Student: The target is a DNA-binding GntR family transcriptional regulator from Alphaproteobacteria: MAGDAIADLFVDRILEGLNAPGSRLTEREIASVAGCTHARAREALHHLEKAGAVRMFRHRGAVVLSAEDAPPQEIEAVWARLLSLLETLAGERLSASNSDLDARARFAAETAQLDRLGALAGDLKLTVLLKRLALHRAIVSVSA

The starting nanobody, numbered sequentially along its chain, is: EVQLVESGGGLVQAGGSLRLSCVASGITSRSRVLAWYRQPPGNERDWVATIFRRHILYADSVKGRFTVSRDNAKNTLYLQMNSLEPEDTATYYCWDPDPEIWGQGTLVTVSS

Backbone model:
Amino acid sequence: MAGDAIADLFVDRILEGLNAPGSRLTEREIASVAGCTHARAREALHHLEKAGAVRMFRHRGAVVLSAEDAPPQEIEAVWARLLSLLETLAGERLSASNSDLDARARFAAETAQLDRLGALAGDLKLTVLLKRLALHRAIVSVSA
Amino acid sequence: EVQLVESGGGLVQAGGSLRLSCVASGITSRSRVLAWYRQPPGNERDWVATIFRRHILYADSVKGRFTVSRDNAKNTLYLQMNSLEPEDTATYYCWDPDPEIWGQGTLVTVSS
């Protein structure tokens, strides 16, 4: 059972509000949910950090990103600039998401479009940066 | 307010099959994590499988023999156990981590 698969499970938990923005996420919780060793749980935490879902917090834990980590206005400003660059390189624009979608569905729709634009643009690094921002934006949008 | 009730346990010969059910009642969401654990006689609880949305995880000891599935309309989690071995003898529990709730357990006995 790979740490990235466990991390994907927890991305979905965070986007469903089961691990709230700003809350602690521990190796113990991951190990219990995924039935894995603490070493595998730590690997999953590092994958979550790389994906932009958490920041590492002292020993053996992380905190789910929240508005306190970056004001939404700052995230949106960086998002807009990087997205404009990718769109220019791709020759195509990202379609606006349906406002009725929840955070999980919006993230999935945006990610699919970003992958398509990235392929058109031939720019994998910019695509990765935008996907990390998309996840952070999605997490901050989760209501309590 | 959430309750988990397991059923389907019993006595079965080695090589046989059983299907366990876990019915969740109360305020639940189809996006909730649900898991199967088992406790062999005189031993600690061991993780068996976890299901959440599209994610399904199995313990190595049961992979290929056990299958987890979910009927969201009935709020029911299933564990199909095939090719049962005496080592599978245990009380099987359904578990919800949010909030942490255990079912009462259902006993599975596999005779040789």

Tutor: All the structures and binding outcomes we discuss are computed predictions, not measurements.

Student: Is R53Y together with H55N a neutral change as far as binding goes?

Tutor: No, it's predicted to be detrimental, so the starting design remains the current lead. Both positions are in the binder's CDR2 loop. Originally, Arg53 forms a salt bridge with target Glu16, while His55 rests against target Asp8 and Leu9 and hydrogen-bonds to Asp12. The mutant docks differently, with Tyr53 meeting target Arg106 and Ser141, and Asn55 bonding to the backbone of target Val140. Losing the original polar contacts may explain the move, but neither substitution can be blamed alone.

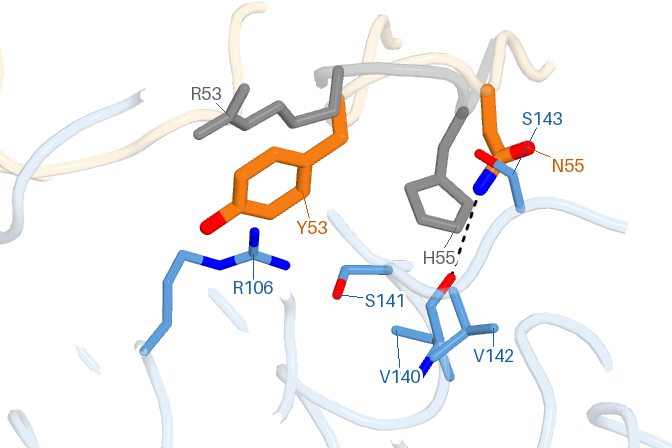
R53Y and H55N, with the old binder laid onto the new pose, old side chains in gray, new ones in orange, and target residues including Arg106, Val140 and Ser141 in blue. Throughout, dashed lines are the polar contacts of just the one model drawn; the text counts only contacts that most of the models share.

Student: Should S31D be avoided?

Tutor: Yes, predicted binding drops. Binder Ser31, in CDR1, only grazes target Glu16 and Leu18, and aspartate there makes no lasting contact. So little is lost that the contacts hardly explain the result, though a negative charge near target Glu16 may be unwelcome.

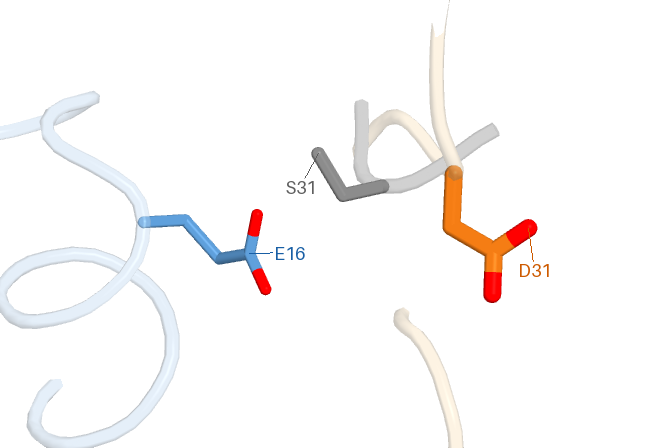
S31D shown with target Glu16.

Student: Is the F52Y mutant a better binder than the current lead?

Tutor: No, it's predicted to be a far poorer one. Binder Phe52, in CDR2, lies against target Leu9, Asp12, Arg13 and Leu18, where its ring can cover the leucines and the carbon portions of the charged side chains. With tyrosine, no reliable binding arrangement emerges. The only addition is a hydroxyl, which suggests that the site lacks either room or a hydrogen-bond partner for it.

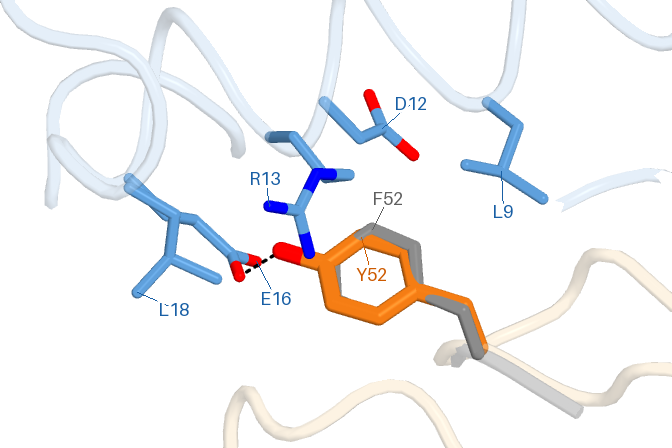
F52Y shown with target Leu9, Asp12, Arg13, Glu16 and Leu18.

Student: Is combining S31N and H55Y neutral for binding?

Tutor: No, it's predicted to be beneficial, and this mutant becomes the current lead. Binder Tyr55 keeps the hydrogen bond that histidine makes to target Asp12, lies against target Leu9 and Asp12, and adds a hydrogen bond to the backbone of target Asp8. Binder Asn31 just brushes target Leu18. The extra bond from the longer aromatic side chain is a plausible contributor, but the two substitutions arrive together, so the credit can't be assigned.

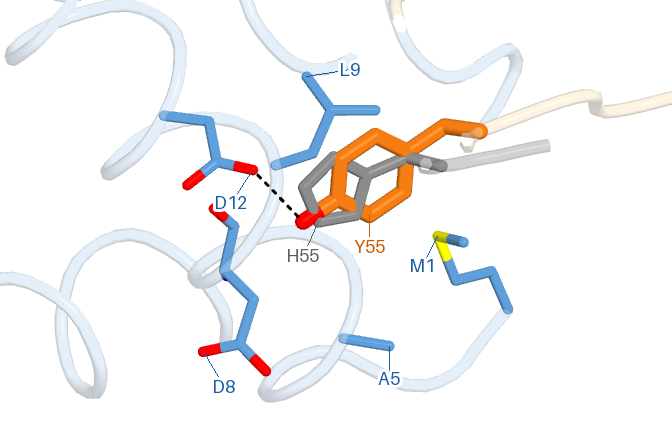
H55Y shown with target residues including Asp8, Leu9 and Asp12.

Student: On that new lead, should Y55N be avoided?

Tutor: Yes, predicted binding drops sharply. Binder Tyr55 makes hydrogen bonds to target Asp8 and Asp12 while covering Leu9, whereas the asparagine mutant can't be placed on the target with confidence. Asparagine can form hydrogen bonds too, so what it probably lacks is the reach and flat surface of a ring.

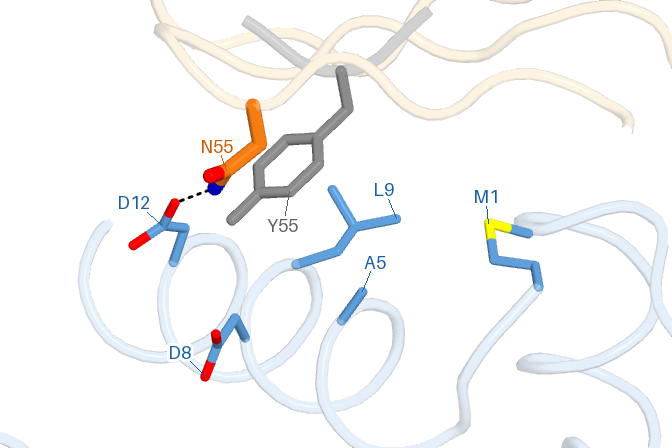
Y55N shown with target residues including Asp8, Leu9 and Asp12.

Student: Does W95Q make a better binder than the current lead?

Tutor: No, it's expected to bind much more poorly. Binder Trp95, in CDR3, presses against target Ser32 and Val33, and glutamine leaves no dependable model of the complex. A flexible, polar amide is presumably a poor replacement for a broad ring covering this part of a target helix.

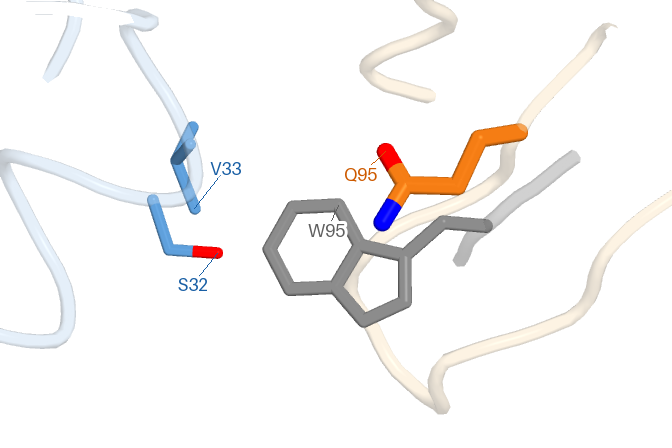
W95Q shown with target Ser32 and Val33.

Student: Is R53H with D98F a neutral change?

Tutor: No, it's predicted to be strongly detrimental. In the current lead, binder Arg53 pairs with target Glu16, and binder Asp98, in CDR3, pairs with target Arg13. The mutant gives up the charged side chains behind both salt bridges and has no convincing docking. Any relief from removing Asp98's charge near target Glu29 seems insufficient, though the separate effects of the substitutions are unknown.

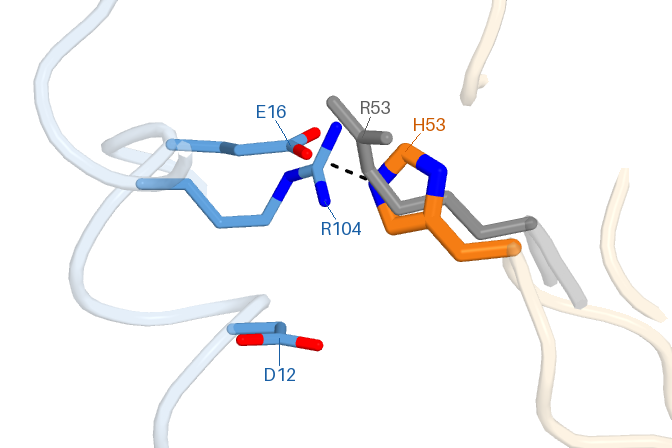
R53H shown with target Asp12, Glu16 and Arg104.

Student: Should I avoid Y55T?

Tutor: Yes, computed binding falls steeply, and the binder's position becomes uncertain. Threonine has a hydroxyl, as tyrosine does, but holds it close to the backbone on a short, branched side chain. It probably can't reproduce tyrosine's bonds to target Asp8 and Asp12 or its contact with target Leu9, which fits the asparagine result.

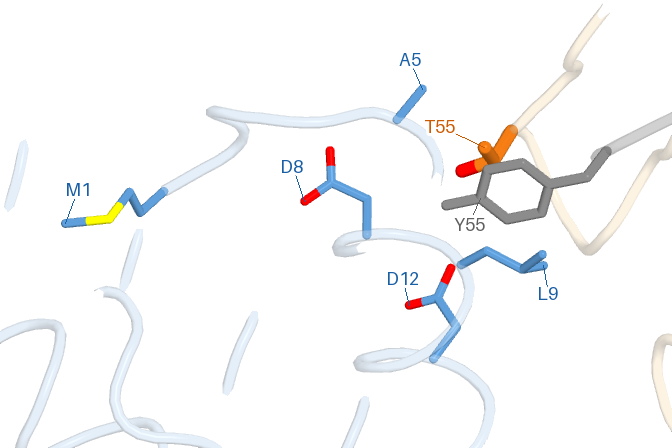
Y55T shown with target residues including Asp8, Leu9 and Asp12.

Student: Is the F52V version a better binder than the current lead?

Tutor: No, it's far poorer in the predictions, with no trustworthy bound structure. Valine is hydrophobic, but it is probably too small to span target Leu9, Asp12, Arg13 and Leu18 as binder Phe52 does. Taken with the tyrosine mutant, this suggests that size and shape matter here as well as nonpolar character.

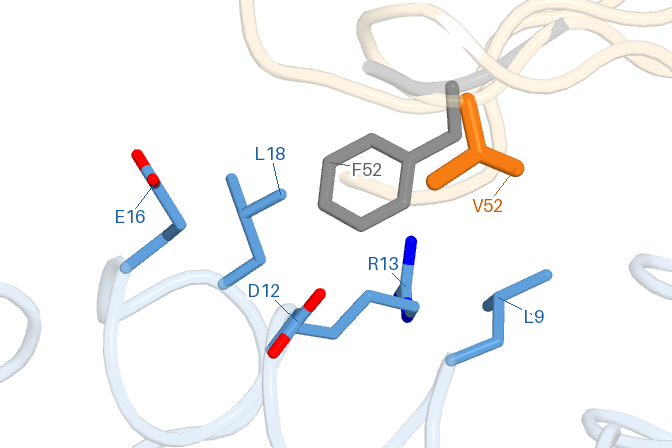
F52V laid onto the earlier design's pose, with target Leu9, Asp12, Arg13, Glu16 and Leu18.

Student: Do Y55A and L57I together leave binding unchanged?

Tutor: No, they're predicted to do considerable harm, and no clear binding mode remains. Alanine removes the ring and hydroxyl with which binder Tyr55 engages target Asp8, Leu9 and Asp12. Binder Leu57, also in CDR2, touches target Met1 and Ala34, and isoleucine moves its branch point closer to the backbone. The earlier mutants make the loss of Tyr55 a reasonable suspect, but L57I can't be judged separately.

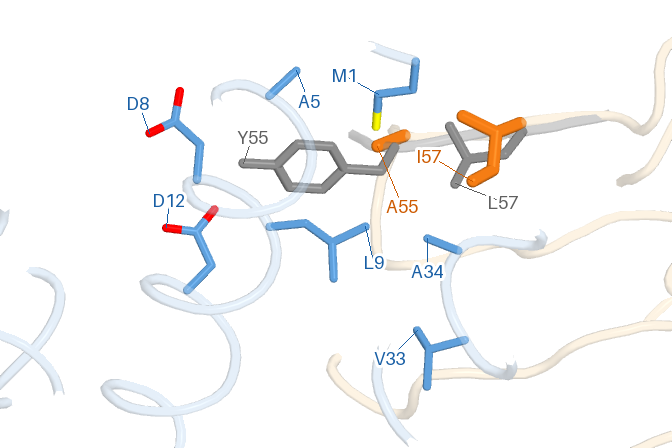
Y55A and L57I laid onto the earlier design's pose, with target residues including Met1, Asp8, Leu9, Asp12 and Ala34.

Student: Should the pair R30K and T50S be avoided?

Tutor: Yes, predicted binding drops a long way, and the mutant has no reliable placement. Binder Arg30, in CDR1, has no persistent contact with the target. Binder Thr50, in CDR2, sits against target Val33 and hydrogen-bonds to its backbone. Serine keeps the hydroxyl but loses a methyl group that may supply packing and orient that bond. An indirect effect of R30K can't be excluded.

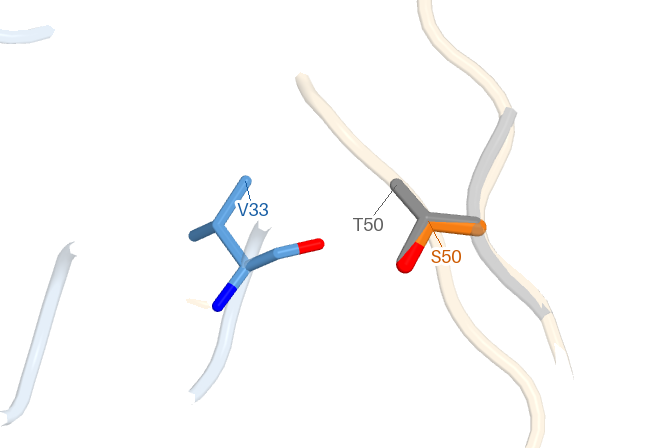
T50S laid onto the earlier design's pose, with target Val33.

Student: Does the mutant with Y55F and D98W bind better than the current lead?

Tutor: No, it's predicted to bind far worse, and the complex can't be modelled with confidence. Phenylalanine keeps a ring at binder position 55 but has no side-chain group to hydrogen-bond with target Asp8 or Asp12. Tryptophan at binder position 98 can't form the salt bridge to target Arg13. Either loss could matter, as could tryptophan's bulk.

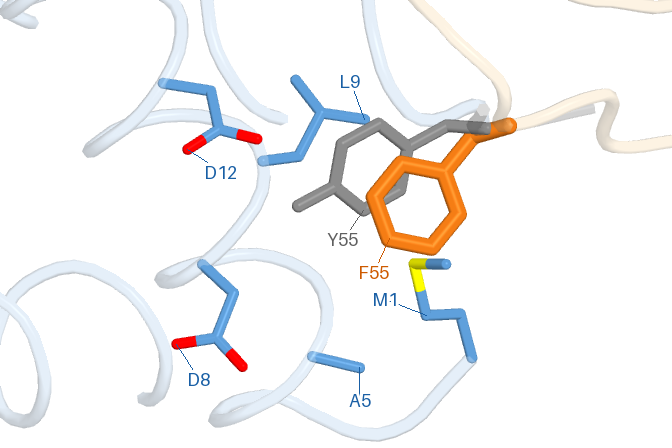
Y55F laid onto the earlier design's pose, with target residues including Asp8, Leu9 and Asp12.

Student: Is R53L plus Y55H neutral as far as binding goes?

Tutor: No, it's predicted to be beneficial, and the current lead now carries Asn31, Leu53 and the original His55. Leucine gives up arginine's salt bridge to target Glu16 and instead nestles against target Asp12, Glu16 and Arg104. That patch mixes charges, and in the starting design binder Arg53 lies near the similarly charged target Arg104, so an uncharged side chain of suitable shape may fit better. Binder His55 loses tyrosine's bond to the target Asp8 backbone, but touches target Asp8, Leu9 and Asp12 and still hydrogen-bonds to Asp12. The gain belongs to the pair, since neither substitution appears alone.

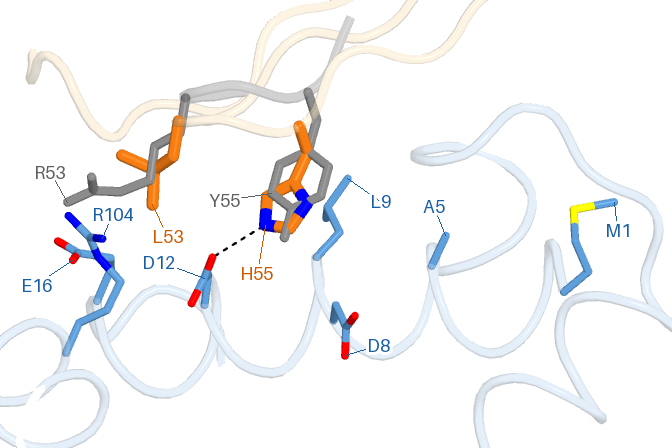
R53L and Y55H shown with target residues including Asp8, Leu9, Asp12, Glu16 and Arg104.

Student: Should V33T in the binder be avoided?

Tutor: No, it boosts predicted binding and is carried into the current lead. The binder's Val33, in CDR1, simply rests against target Arg13, whereas threonine forms a hydrogen bond with it. Threonine has nearly the same shape as valine, with a hydroxyl replacing one methyl, so it probably gives the arginine a polar partner without disturbing the fit.

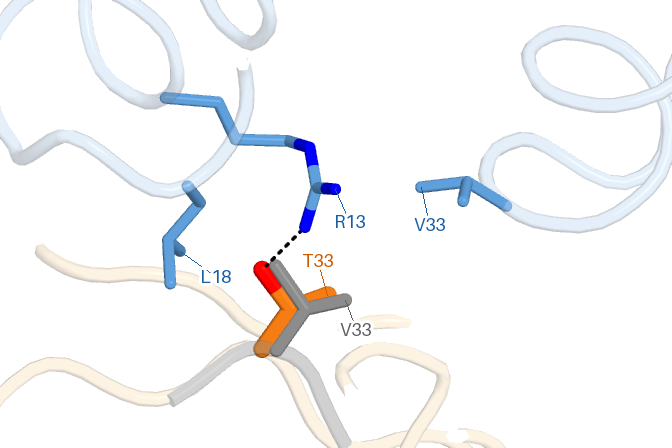
Binder V33T shown with target Arg13, Leu18 and the target's own Val33.

Student: Is the F52Q mutant a better binder than the current lead?

Tutor: No, it's predicted to be poorer, so Phe52 stays. In the current lead, that ring contacts target Leu9, Asp12, Arg13, Glu16 and Leu18. Glutamine keeps only the contacts with Leu9 and Arg13, suggesting that a narrower, polar side chain covers too little of this surface.

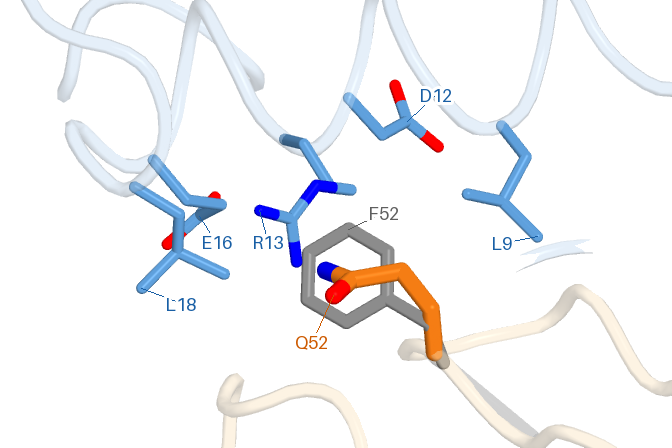
F52Q shown with target Leu9, Asp12, Arg13, Glu16 and Leu18.

Student: Which design comes out best overall?

Tutor: The one that differs from the start by S31N, V33T and R53L. It is predicted to bind far better than the starting nanobody, and its interface is modelled with confidence. Its sequence is: EVQLVESGGGLVQAGGSLRLSCVASGITSRNRTLAWYRQPPGNERDWVATIFLRHILYADSVKGRFTVSRDNAKNTLYLQMNSLEPEDTATYYCWDPDPEIWGQGTLVTVSS

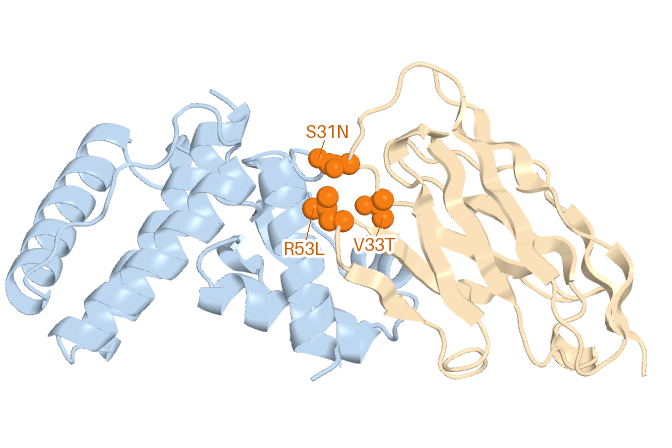
The whole final complex, with the target in pale blue, the binder in pale orange and the side chains that differ from the start as orange spheres.

Student: What does this target want from a binder?

Tutor: The predictions favor covering two mostly helical patches, one around target Leu9, Asp12, Arg13 and Glu16, and the other from target Ser32 to Gly35.

On the first, they favor phenylalanine at binder position 52 and a ring that can hydrogen-bond to target Asp12 at position 55, either histidine or tyrosine. Binder Leu53, alongside His55, suits the neighboring mixed charges. Target Arg13 is served by a small hydroxyl side chain, binder Thr33, and an acidic one, binder Asp98. In the final model, the uncharged binder Asn31 also hydrogen-bonds to target Glu16.

On the second, they favor the broad ring of binder Trp95. Binder Tyr37 and Thr50 bond to the target backbone there, while binder Trp47, Leu57 and Pro97 add nonpolar contact, although no mutant isolates their contributions.

The predictions argue against tyrosine, valine or glutamine at binder position 52, short side chains at 55, aspartate at 31 and glutamine at 95. Large aromatics at 98 and serine at 50 also call for caution, though that evidence comes only from double mutants.